# Editing a minibinder against an SRPBCC family protein

The target is an SRPBCC family protein, or one domain of it, from the bacterial FCB group. Its site is a largely hydrophobic, helical patch bordered by loop and strand residues.

Target sequence: MELSVSVEINKPREEVWKAIVDFENCSNYIESITDLQVLEKPADTLIGFKWKETRVLFGKEATETMWITDYVENEYYQTRAESHGSIYKSWLSIEQVGDKSQLTMSFEGQAQSFFAKVFSVLMGSMMKGSMKKALLKDLNDIKGYLESK

Starting 69-residue minibinder: MTVKDKLRIAVKALAKRYGEKEEGRFDPEKFIEAKRVVESVLDELARESDDPEVKEHVAFMKRVLRELQ

Every structure here, and every gain, loss or tie, is computed rather than measured. Each variant is built on and compared with the baseline, the best design so far. Residues are the binder's unless marked as the target's.

## K4A/Y18E/M61F

Problem: What happens when helix 1 takes an alanine and a glutamate, and helix 3 a phenylalanine?

Solution: K4A/Y18E/M61F is predicted to impair binding. Originally K4 touches target F114, Y18 meets target S125 and M126, and M61 lies against target F115 and V118. The variant cannot be placed reliably, so lost packing is only a possible cause.

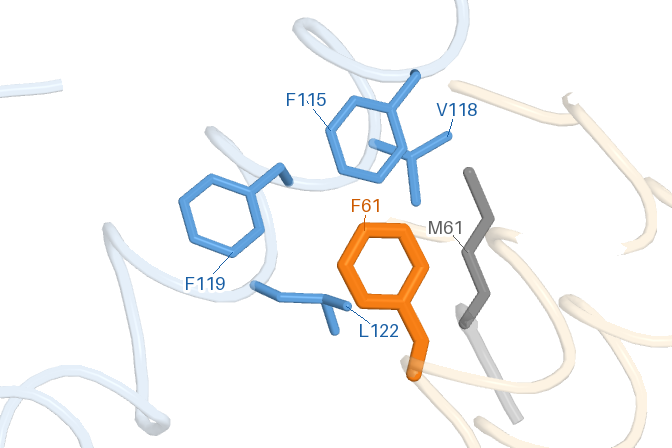
M61F near target F115, V118, F119 and L122, with the old side chain gray, the new one orange and target residues blue. Here and below, any dashes link polar atoms that lie close in one sampled model; some don't hold up in repeat predictions, and the text doesn't count them.

## H57A

Problem: Does removing a histidine ring from helix 3 matter?

Solution: H57A is computed to be roughly neutral and is not kept. H57 rests on target H84 and F115. Alanine's contacts are uncertain, but the ring seems to add little here.

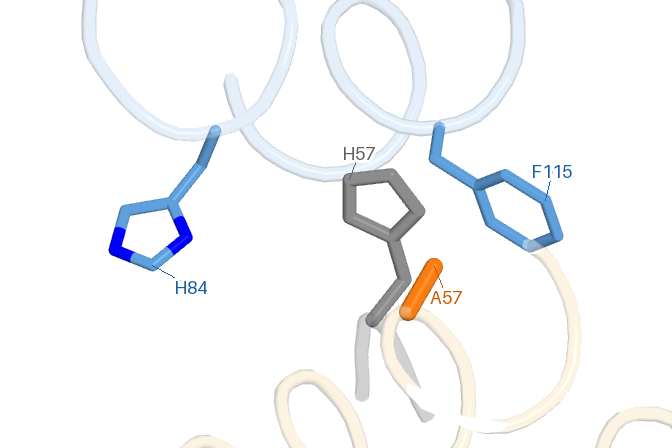
H57A beside target H84 and F115.

## L7F/M61Y/R63L

Problem: How do two new rings and one less positive charge fare?

Solution: L7F/M61Y/R63L leaves predicted binding about level, and the baseline stands. L7, in helix 1, touches target F114 and V118, while R63, in helix 3, meets target F58 and the like-charged target K60. Relieved repulsion might offset awkward bulk, but no dependable pose supports this.

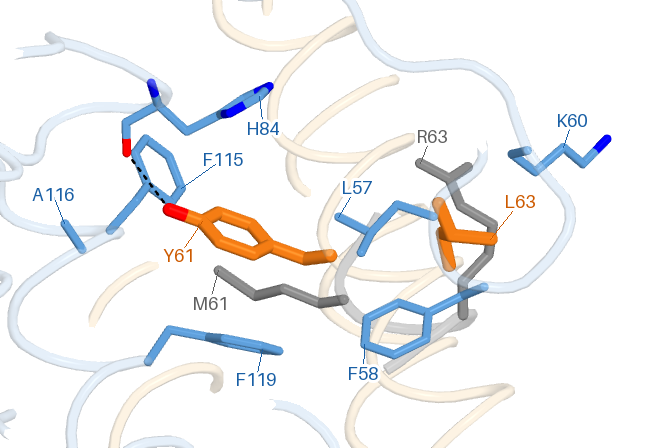
M61Y/R63L near target F58, K60, F115 and F119.

## K4R/M61L/L68I

Problem: What comes of three conservative edits?

Solution: K4R/M61L/L68I is expected to help greatly and becomes the baseline. R4 stays on target F114. L61 keeps target V118 and trades target F115 for F119. I68, in the terminal loop, adds target L122 to M126 and M127, while V11 loses target V118. The new branching may fit this hydrophobic surface better, though this variant cannot divide the credit.

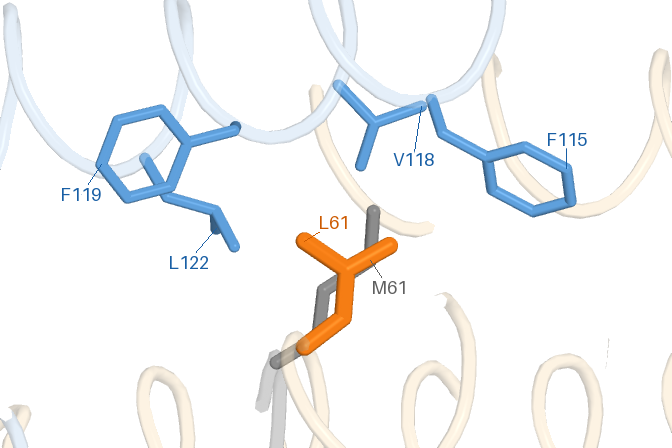
M61L among target F115, V118, F119 and L122.

## Y18Q/H57Y/V64Y

Problem: What if helix 1 gives up a tyrosine and helix 3 receives two?

Solution: Y18Q/H57Y/V64Y is computed to be strongly unfavorable. In the baseline, Y18 hydrogen-bonds to the backbone of target M126, and V64 nestles among target F58, F119 and L122. Glutamine may fall short and tyrosine may crowd valine's space, but the new arrangement is uncertain.

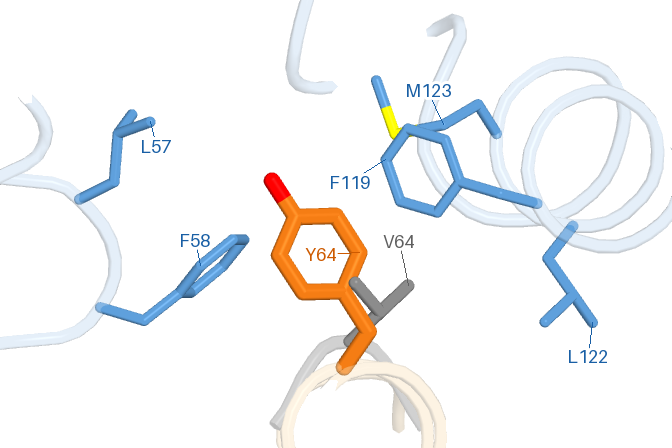
V64Y near target F58, F119 and L122.

## R4M/L7M/A15Y

Problem: How does helix 1 take two methionines and a tyrosine?

Solution: R4M/L7M/A15Y is expected to hurt badly. R4 and L7 cover target F114, while A15 only grazes target S125 and M126. With no trustworthy pose for the variant, contacts cannot identify the cause.

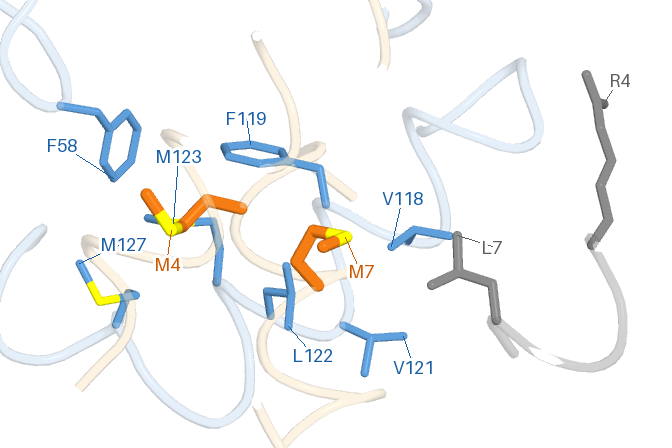
R4M/L7M, with the variant laid onto the baseline's pose and target V118, F119, V121 and L122 drawn.

## F60Y/V64K/E67Q

Problem: What do a hydroxyl, an amine and an amide do along helix 3?

Solution: F60Y/V64K/E67Q is computed to be unfavorable. Y60 exchanges target F58 for H84, K64 loses target F58 and L122, and Q67 loses target M127. Positions 60 and 64 still touch target F119. Lysine's charge plausibly suits this oily patch poorly, although it is not tested alone.

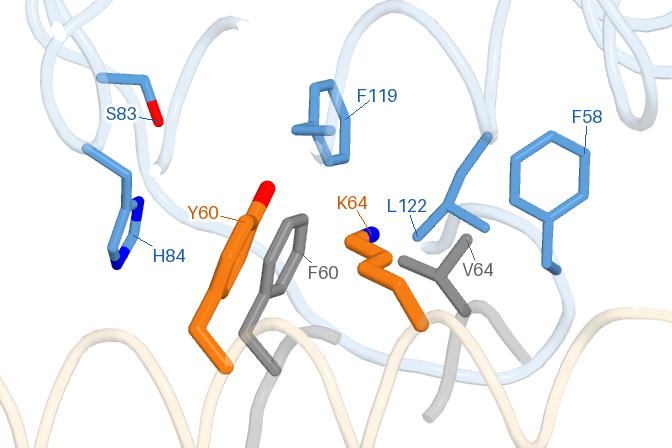
F60Y/V64K near target F58, H84, F119 and L122.

## L14T/L61A/I68V

Problem: What follows from shortening three aliphatic side chains?

Solution: L14T/L61A/I68V is predicted to impair binding severely. L14, in helix 1, touches target M126, while L61 and I68 span target V118, F119, L122, M126 and M127. No reliable placement emerges, perhaps because smaller residues leave gaps.

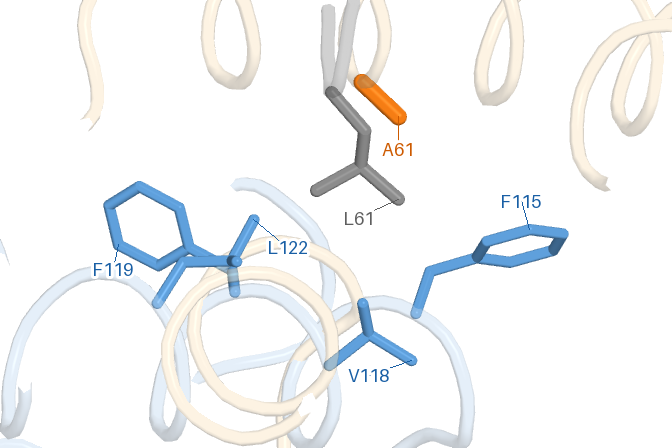
L61A, with the variant laid onto the baseline's pose, near target F115, V118, F119 and L122.

## E67A

Problem: What if a glutamate ending helix 3 is trimmed to alanine?

Solution: E67A is predicted to improve binding and is carried forward. Both residues touch target F58 and M127, so new contacts do not explain it. Alanine may avoid the cost of holding a charge against nonpolar neighbors.

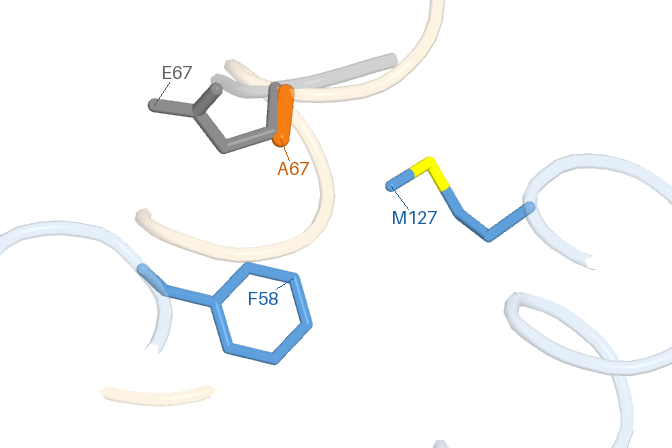
E67A beside target F58 and M127.

## R4E/P28Y/I68L

Problem: How do a charge reversal, a helix 2 tyrosine and an isomer swap combine?

Solution: Together, R4E/P28Y/I68L is computed to be highly unfavorable. E4 still meets target F114, position 28 has no lasting target contact before or after, and L68 loses target L122. That loss is a suspect, but the other edits could contribute.

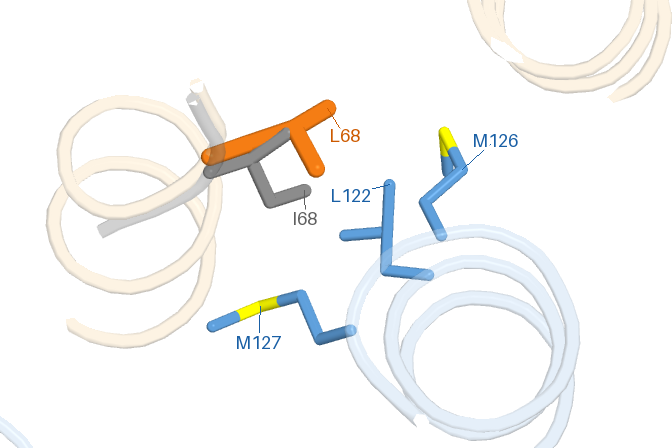
I68L near target L122, M126 and M127.

## A67T

Problem: How does threonine compare with alanine at position 67?

Solution: A67T is expected to hurt. Threonine retains target F58 but loses target M127. Its polar, beta-branched side chain probably suits both the helix and these neighbors less well.

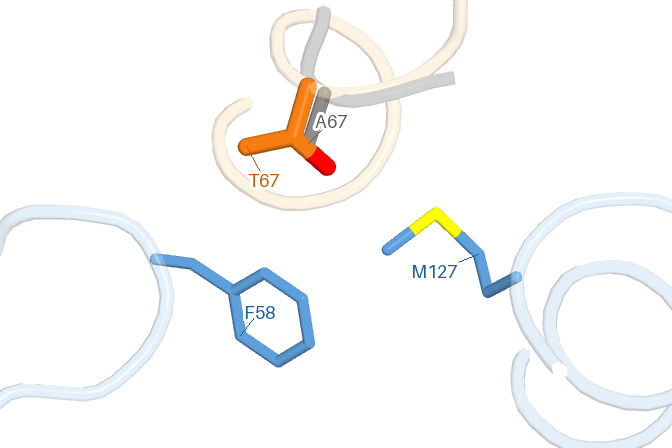
A67T beside target F58 and M127.

## R4S/L14M/V58P

Problem: What about serine and methionine in helix 1, with proline in helix 3?

Solution: R4S/L14M/V58P is predicted to impair binding sharply. R4 and L14 lean on target F114 and M126 respectively, while V58 merely brushes target F115. The new contacts are unresolved. Proline may distort the helix, besides any packing lost through the other edits.

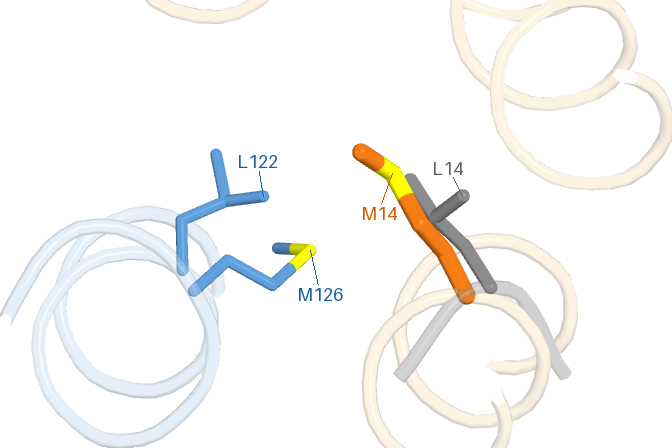
L14M near target L122 and M126.

## I68L

Problem: Does moving one methyl group in the terminal loop matter by itself?

Solution: Alone, I68L is computed to be strongly unfavorable. Leucine keeps target M126 and M127 but misses target L122, as in the starting design. Isoleucine's shape appears important, and this edit could suffice to explain the R4E/P28Y/I68L result.

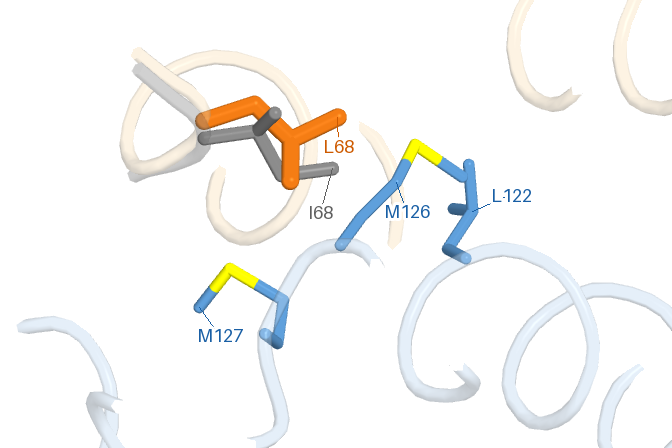
I68L beside target L122, M126 and M127.

## L45R

Problem: What does arginine do in place of a helix 2 leucine?

Solution: L45R is expected to hurt considerably. Position 45 still touches target F115, and V58 and L61 now rest on that ring too. The added contacts do not explain the loss; partly burying a charge might.

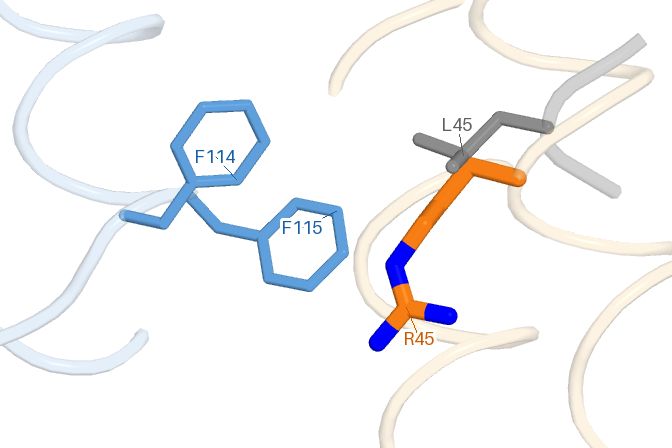
L45R near target F114 and F115.

## R4I

Problem: How does a branched hydrophobic residue fare early in helix 1?

Solution: R4I is predicted to impair binding greatly. Arginine lies against target F114, whereas the isoleucine variant has no dependable pose. Arginine's reach or charge may matter more than hydrophobicity here.

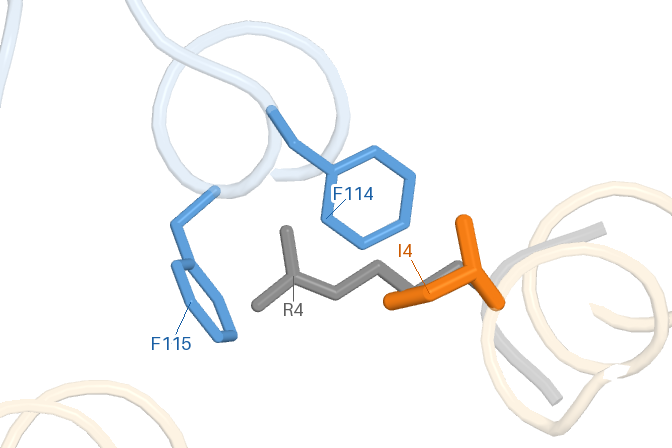
R4I near target F114 and F115.

## A15Q/G19A/H57N

Problem: What results from two new amides and a glycine-to-alanine edit?

Solution: A15Q/G19A/H57N is computed to be favorable and becomes the baseline. Where A15 hardly reaches the target, Q15 extends from helix 1 to target V121 and S125, hydrogen-bonding to the serine. N57 keeps target F115. A19, like glycine, makes no steady contact but may stabilize helix 1. The hydrogen bond is a plausible contributor, though no edit is isolated.

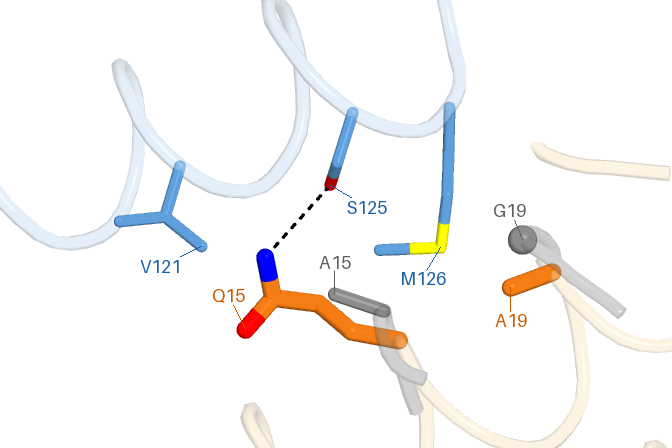
A15Q/G19A near target V121, S125 and M126.

## What the target wants

The best design carries K4R/A15Q/G19A/H57N/M61L/E67A/L68I. It is predicted to bind far better than the start, with a confidently modelled interface.

Final sequence: MTVRDKLRIAVKALQKRYAEKEEGRFDPEKFIEAKRVVESVLDELARESDDPEVKENVAFLKRVLRAIQ

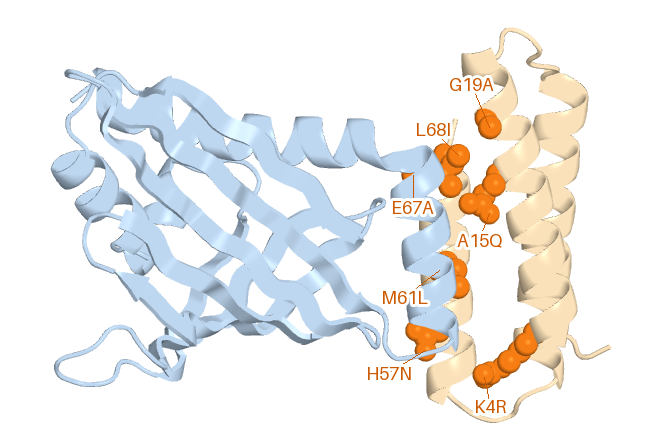
The final complex, with the target pale blue, the binder pale orange and side chains that differ from the start as orange spheres.

The predictions favor a closely fitted hydrophobic face. L7, V11 and L14 run along target F114 to M126, L45 and V54 cover target F115, and F60, L61 and V64 surround target F119. Single edits give the clearest preferences: arginine at 4 against target F114, leucine at 45, small nonpolar alanine at 67, and isoleucine at 68 reaching target L122. Q15 and Y18 supply hydrogen bonds, though their support comes only from combined edits.

The predictions disfavor charged replacements at 45 and 67, threonine at 67, isoleucine at 4 and leucine at 68. Less certainly, they argue against bulk or charge at 64, proline in helix 3, and shrinking positions 14, 61 and 68 together.